# Mutations in a nanobody designed against a gammaproteobacterial LysR family transcriptional regulator

Target sequence: MLANLEVKWLYDVIALEESRSFTLAAKARNISQSSFSRRIQSLEASLGFSIFDRSANPLQLTNRGKIFVGYARNMLDDMDFQISRIKGLNNTTQKIRIDAAPSLSVLITAGDHRRLHRP

Starting nanobody (the binder), numbered sequentially along the chain: QVQLQESGGGLVQAGGSLRLSCAVSGILVSKNAMYWYRQAPGKQRELVAIIYRFNPSTYADSAKGRFTISRDNTKNTVYLQMDNLKPEDTAVYYCNALYNSEDYWGQGTQVTVSS

The predicted pose of the binder on its target:
């Protein structure tokens, strides 16, 4: 059940997708490769499905893994955005910018069909 | 449509420096992992450096301490600063992006290091 899902595991799974290597991902997350692998296994056990196809060379995501990683990115983006807004609630010197920044995130299309804040 | 265009390659003397650029369109370099690869004649394409979205950059052993990957989010551009170049660094250098589980590649830029 999701009650035991840890936020650090979301960063772990994204690092593994991006590096395509358990060794490189563990280095990026600053932990041993064995500890990193155990954290990924814990995440997959908590979800009840595999995210990575370990038989593939190079390492690949499963179809369910692609969908989950997309959700993981969206969850982290939303948390970062909302925390930043909370920090600014009582800052009377903060000017709201009206021009949309070109850096607005490109949404991962898997699993997120609501396009909040879109014209 | 994701497009990547490398520049900044050329001929350089051993011990010298070059900065490669990768201009990116169709995705934001701030929101996606970006990569530099290289391919020397007769060899397989090999990873040089990764700049991650959330984590510190990582480097191949041959590049560590000499090369630096960076990005400019305003210009949507990724860089590879290469210092203390050696003849063994001679290769075509490729920019790569992972987006929606698909790889996108530039056409490459030639780096030649003379002794």

All structures and binding effects described here were computed, and none is an experimental finding.

## Round 1. Tyr35Glu

Binder Tyr35, in CDR1, lay against target Glu18 and hydrogen-bonded to its backbone. The Tyr35Glu change was predicted to hurt binding and was dropped. The mutant could not be placed reliably on the target, so its contacts were unknown. Replacing an aromatic ring with a carboxylate beside the acidic Glu18 plausibly traded close packing for charge repulsion.

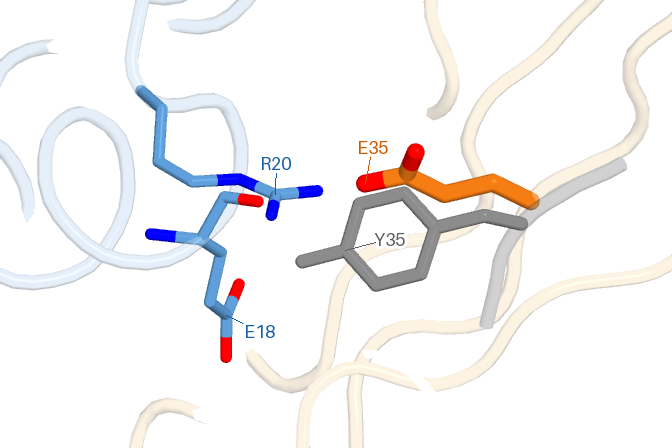
Tyr35Glu near target Glu18 and Arg20, with the old side chain in gray, the new one in orange and target residues in blue. In every panel, a dashed line is a polar contact in that particular model; some don't hold up in repeat predictions, and the text doesn't count them.

## Round 2. Asn100Leu

Binder Asn100, in CDR3, had no consistent contact with the target. With Asn100Leu swapped in, the binder ended up with about the same predicted affinity, and asparagine was retained. Leucine found no partner either, although the binder shifted and its Ser101 left target Lys66. The added hydrophobic surface apparently had nothing to bury itself against.

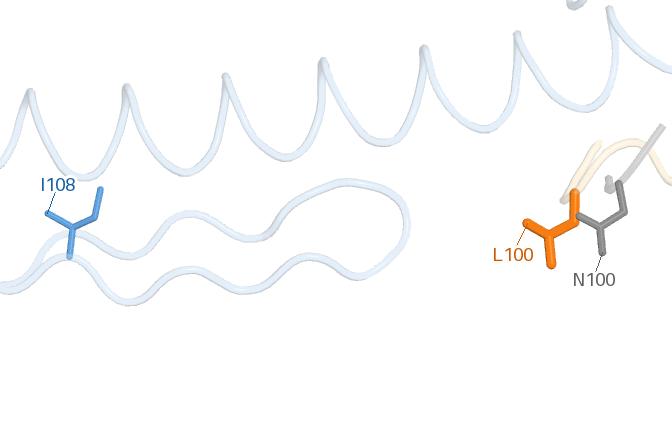
Asn100Leu, shown with target Ile108.

## Round 3. Leu28Met

Binder Leu28, in CDR1, also made no lasting contact. Incorporating Leu28Met was predicted to leave affinity essentially unaltered, and the starting design stood. Methionine likewise failed to engage the target, as might be expected of a conservative exchange outside the binding surface.

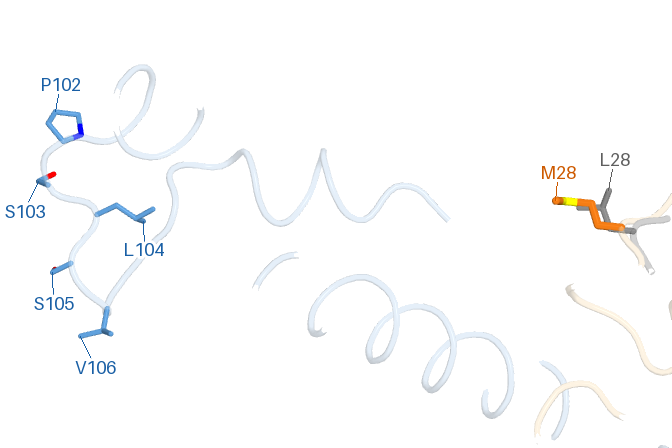
Leu28Met, shown with target residues Pro102 to Val106.

## Round 4. Leu28Phe and Tyr52Leu

Binder Leu28 was mutated together with Tyr52, a CDR2 residue that rested against target Glu18, Ser19 and Ala28. The Leu28Phe and Tyr52Leu changes were predicted to hurt binding severely, and both were discarded. No dependable binding arrangement emerged. Loss of the flat ring at position 52 seemed the likelier cause, since that residue lay in the interface, but the two effects were not separated.

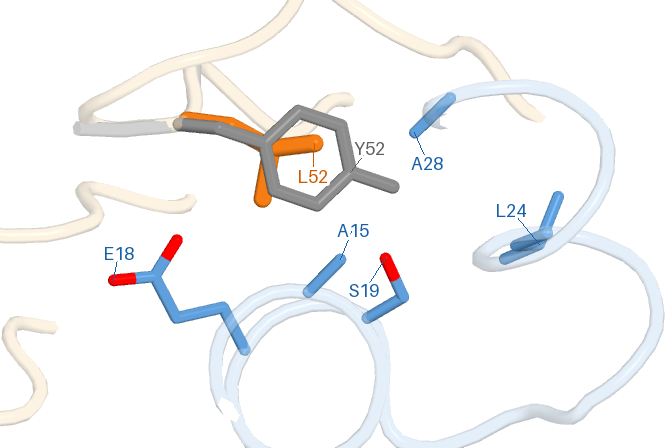
Tyr52Leu, shown with target Ala15, Glu18, Ser19, Leu24 and Ala28.

## Round 5. Ser101Gly

Binder Ser101, in CDR3, touched target Lys66. With Ser101Gly swapped in, the modelled binder held on about as well as the best design so far, which stayed unchanged. Glycine made no consistent contact, suggesting that the meeting with Lys66 had contributed little.

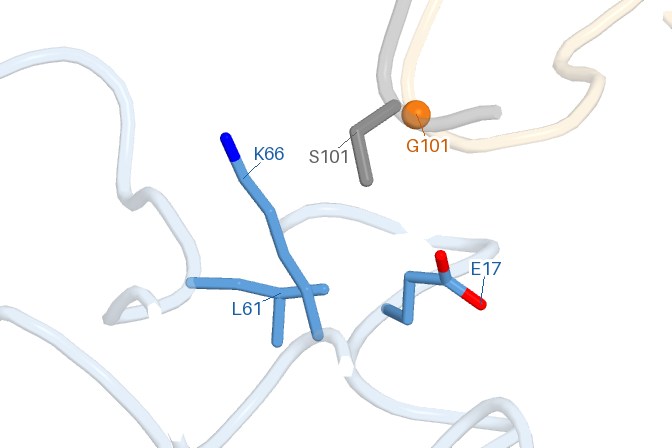
Ser101Gly, shown with target Glu17, Leu61 and Lys66.

## Round 6. Arg53Ser

Binder Arg53, in CDR2, formed a salt bridge with target Asp77 but also sat near the positive charge of target Arg73. Incorporating Arg53Ser was predicted to boost affinity, and the mutant became the best design so far.

Ser53 hydrogen-bonded to target Glu18 and Arg73, and its backbone also bonded to Glu18. The binder repositioned, bringing its Tyr52 against target Ala15 and its Phe54 against target Ala15 and Arg29. Meanwhile, binder Phe54 left target Leu76, and binder Asn55 left target Ala28. Relief of repulsion and the close fit of a small polar residue probably outweighed the lost salt bridge.

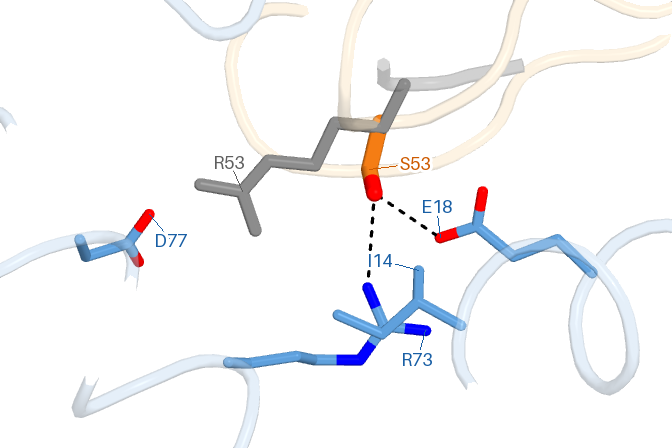
Arg53Ser, shown with target Ile14, Glu18, Arg73 and Asp77.

## Round 7. Thr58Val

In the Ser53 design, binder Thr58 of CDR2 lay against target Lys27 and Ala28. The Thr58Val change was predicted to help binding and was carried forward with Ser53.

Valine kept the same partners. Nearby, binder Tyr52 gained a hydrogen bond to target Ser19, while binder Ile50 lost touch with that residue. Valine has nearly the shape of threonine, with a methyl in place of the hydroxyl, and so probably better suited the nonpolar surface of the target's alanine and lysine stem.

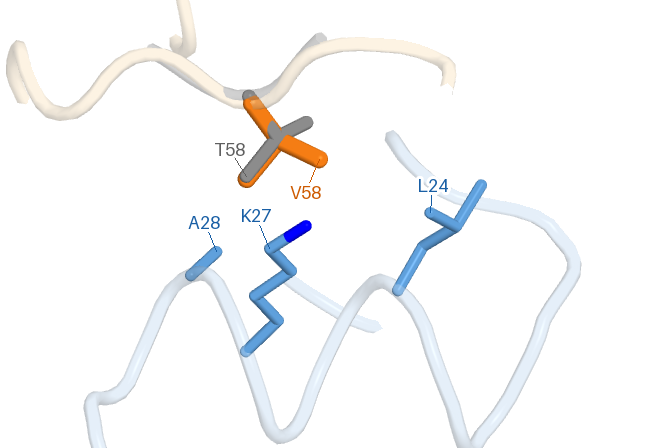
Thr58Val, shown with target Leu24, Lys27 and Ala28.

## Round 8. Tyr59Ile

Binder Tyr59, in CDR2, only grazed target Lys27. With Tyr59Ile swapped in, predicted binding ended up much like that of the best design so far, and tyrosine was kept. Isoleucine brushed Lys27 just as lightly, so the position appeared too peripheral for the exchange to matter.

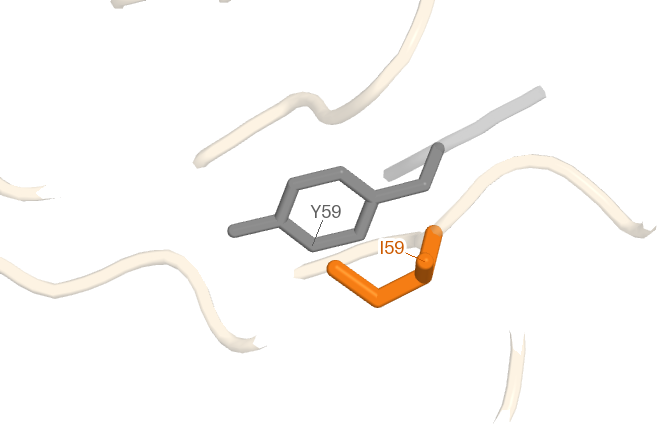
Tyr59Ile, with no target residue near enough to be drawn.

## Round 9. Tyr52Trp and Asp103Ser

Binder Tyr52 now nestled among target Ala15, Glu18, Ser19 and Ala28 and hydrogen-bonded to Ser19, while binder Asp103, in CDR3, formed a salt bridge with target Arg20. Incorporating Tyr52Trp and Asp103Ser was predicted to reduce affinity sharply, and neither was adopted.

Trp52 additionally reached target Leu24 but lacked the hydrogen bond, and Ser103 had no regular partner. The binder moved, taking its Phe54 from target Ala15 and Arg29 toward Arg73, Leu76 and Asp77. The larger ring may have unseated CDR2, although its effect could not be distinguished from that of Asp103Ser.

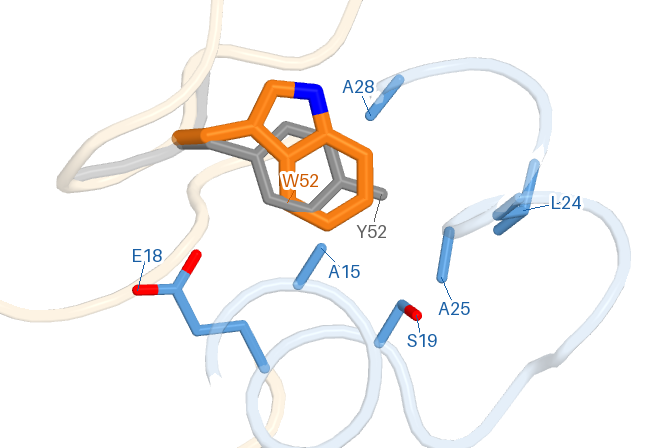
Tyr52Trp, shown with target Ala15, Glu18, Ser19, Leu24, Ala25 and Ala28.

## Round 10. Tyr52Phe and Ser53Gly

Binder Tyr52, hydrogen-bonded to target Ser19, was mutated alongside Ser53, which bonded to target Glu18 through both side chain and backbone. The Tyr52Phe and Ser53Gly changes were predicted to hurt binding badly and were set aside. The model gave no trustworthy placement for this mutant. Both hydroxyls had been removed, and glycine may also have loosened the loop, but this round alone could not apportion the loss.

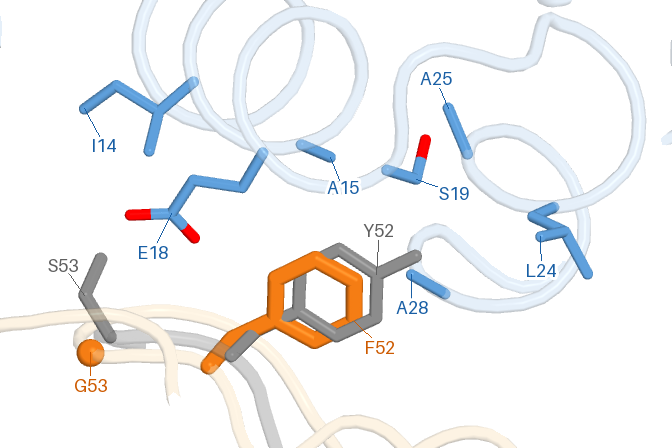
Tyr52Phe and Ser53Gly, shown with target residues including Ile14, Ala15, Glu18, Ser19 and Ala28.

## Round 11. Ala33Gly

The methyl group of binder Ala33, in CDR1, abutted target Glu18. With Ala33Gly swapped in, the design ended up a weaker predicted binder, so alanine stayed.

Gly33 made a backbone hydrogen bond to target Glu18, and binder Asn55 gained one to the backbone of target Tyr11. However, binder Leu98 lost contact with Glu18, and binder Phe54 exchanged target Ala15 and Arg29 for Arg73 and Leu76. The new bonds apparently did not compensate for looser packing around Glu18.

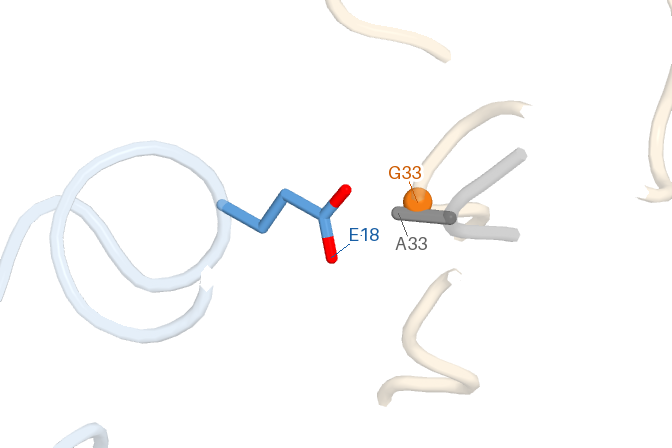
Ala33Gly, shown with target Glu18.

## Round 12. Val58Phe and Ser101Lys

Binder Val58 sat against target Lys27 and Ala28, and in this design binder Ser101 hydrogen-bonded to target Glu17. Incorporating Val58Phe and Ser101Lys was predicted to reduce affinity, and the pair was rejected.

Phe58 touched target Leu24 in place of valine's partners, while Lys101 gave up the hydrogen bond and lay against target Lys66. An oversized ring or the meeting of two lysines could each have been responsible.

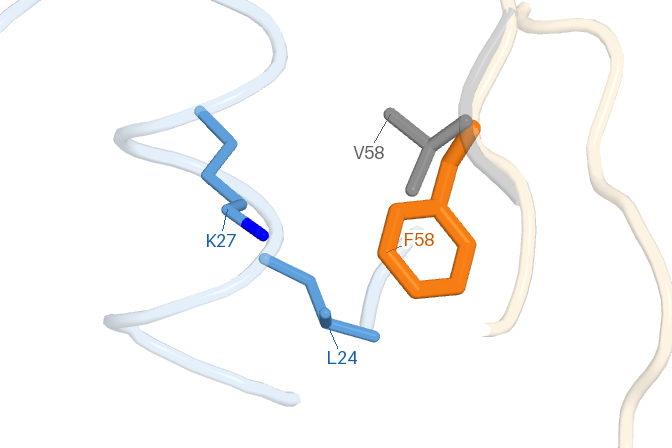
Val58Phe, with the previous binder overlaid on the new pose, shown with target Leu24 and Lys27.

## Round 13. Tyr52Lys

Binder Tyr52, which contacted target Ala15, Glu18, Ser19 and Ala28, was next mutated alone. The Tyr52Lys change was predicted to hurt binding greatly and was not kept.

Lys52 still touched target Glu18 and hydrogen-bonded to Ser19, but no longer reached Ala15 or Ala28. Binder Phe54 lost target Ala15 and Arg29, and binder Val58 lost target Ala28, with only scattered new contacts in return. A flexible, charged chain seemed a poor substitute for a ring on this alanine-lined surface, even with the hydrogen bond preserved.

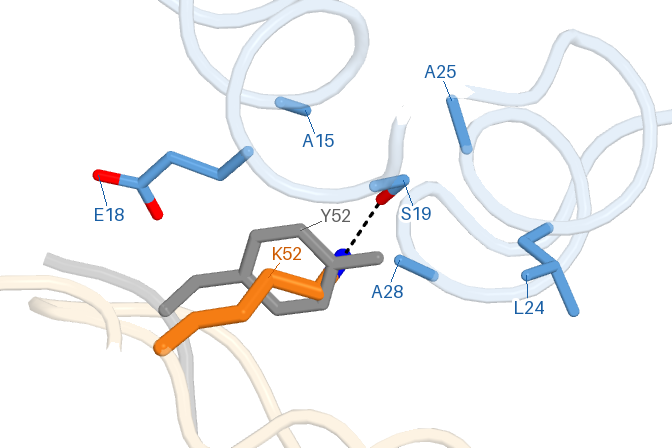
Tyr52Lys, shown with target Ala15, Glu18, Ser19, Leu24, Ala25 and Ala28.

## Round 14. Tyr52Trp and Val58Trp

Binder Tyr52 and Val58 both touched target Ala28, with the tyrosine extending to Ala15 and the valine to Lys27. With Tyr52Trp and Val58Trp swapped in, the binder ended up weaker in the prediction, and the best design so far stood.

Trp52 contacted target Glu18, Leu24 and Ala28 and hydrogen-bonded to Ser19, but missed Ala15. Trp58 reached only Leu24, and binder Phe54 lost target Tyr11 while gaining Ala28. Two bulky rings may have crowded the site, though neither was tested alone.

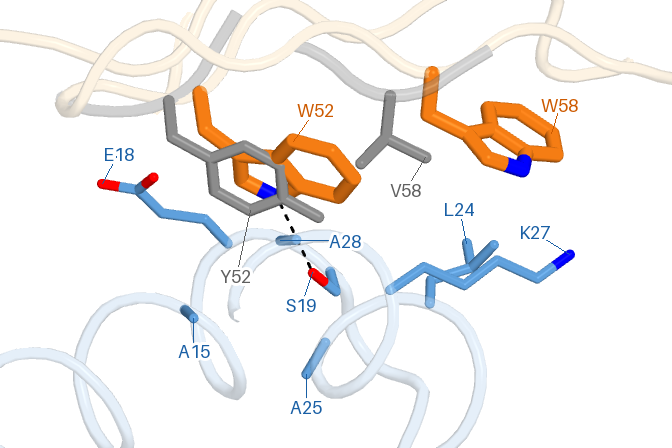
Tyr52Trp and Val58Trp, shown with target residues including Ala15, Glu18, Ser19, Leu24, Lys27 and Ala28.

## Round 15. Tyr52Phe and Asn55Gly

Binder Tyr52 supplied its ring contacts and the hydrogen bond to target Ser19, whereas Asn55, also in CDR2, no longer had a consistent partner. Incorporating Tyr52Phe and Asn55Gly was predicted to boost affinity, and both joined Ser53 and Val58 in the best design so far.

Phe52 retained target Ala15, Glu18, Ser19 and Ala28 without the hydrogen bond, and Gly55 stayed clear of the target. Binder Ile50 regained target Ser19, and binder Val58 added target Leu24. The smaller ring may have allowed a closer fit, or glycine may have eased the loop's turn; neither could be credited individually. Because Phe52 was accommodated here, the loss in round 10 more likely involved Ser53Gly.

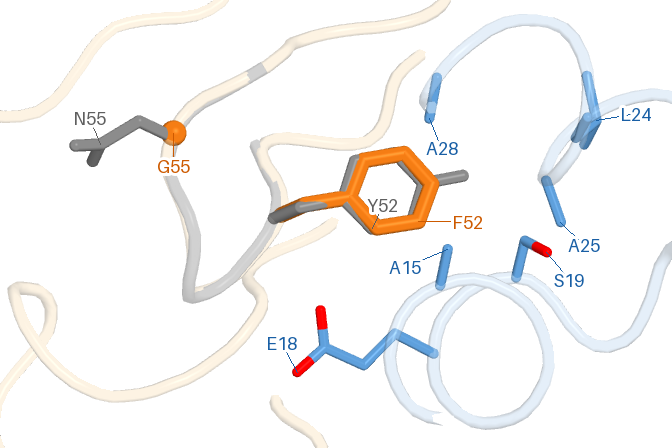
Tyr52Phe and Asn55Gly, shown with target Ala15, Glu18, Ser19, Leu24, Ala25 and Ala28.

## Round 16. Asp103Glu

Binder Asp103 still formed its salt bridge with target Arg20. The Asp103Glu change was predicted to be roughly neutral for binding, and aspartate was retained. Glutamate kept the charge but made no persistent contact. The salt bridge therefore appeared dispensable, which pointed tentatively to Trp52 as the larger problem in round 9.

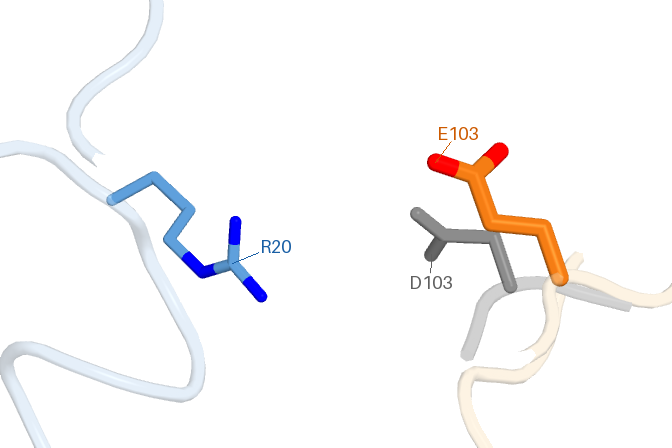
Asp103Glu, shown with target Arg20.

## Final design and preferences of the target

The best design overall came from round 15 and carried Tyr52Phe, Arg53Ser, Asn55Gly and Thr58Val. It was predicted to bind far better than the starting nanobody, and its interface was modelled with confidence.

Final sequence: QVQLQESGGGLVQAGGSLRLSCAVSGILVSKNAMYWYRQAPGKQRELVAIIFSFGPSVYADSAKGRFTISRDNTKNTVYLQMDNLKPEDTAVYYCNALYNSEDYWGQGTQVTVSS

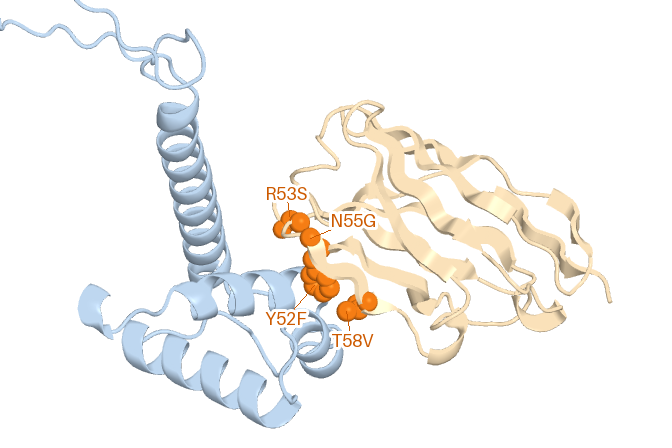
The final complex, with the target in pale blue, the binder in pale orange and side chains that differ from the start as orange spheres.

The predictions favored a binder that enclosed target Glu18 with Ala33, Tyr35, Phe52, Ser53 and Leu98, and that laid CDR2 across the neighboring helical surface. Binder position 52 was best served by a six-membered aromatic ring spanning target Ala15, Ser19 and Ala28. Position 53 favored a small hydrogen-bonding side chain by target Glu18 and Arg73, and position 58 a compact nonpolar one against target Leu24, Lys27 and Ala28. Binder Phe54, never mutated, covered target Tyr11, Ile14, Ala15 and Arg29, and glycine suited position 55 in combination with Phe52.

The predictions disfavored glutamate at binder position 35, lysine at 52, arginine at 53 and glycine at 33. Designs with leucine or tryptophan at 52, glycine at 53 or a large aromatic at 58 also fared worse, although each included a second mutation. Single substitutions at binder positions 28, 59, 100, 101 and 103 made little predicted difference. Overall, the models favored snug packing and hydrogen bonds around target Glu18 over added bulk or peripheral salt bridges.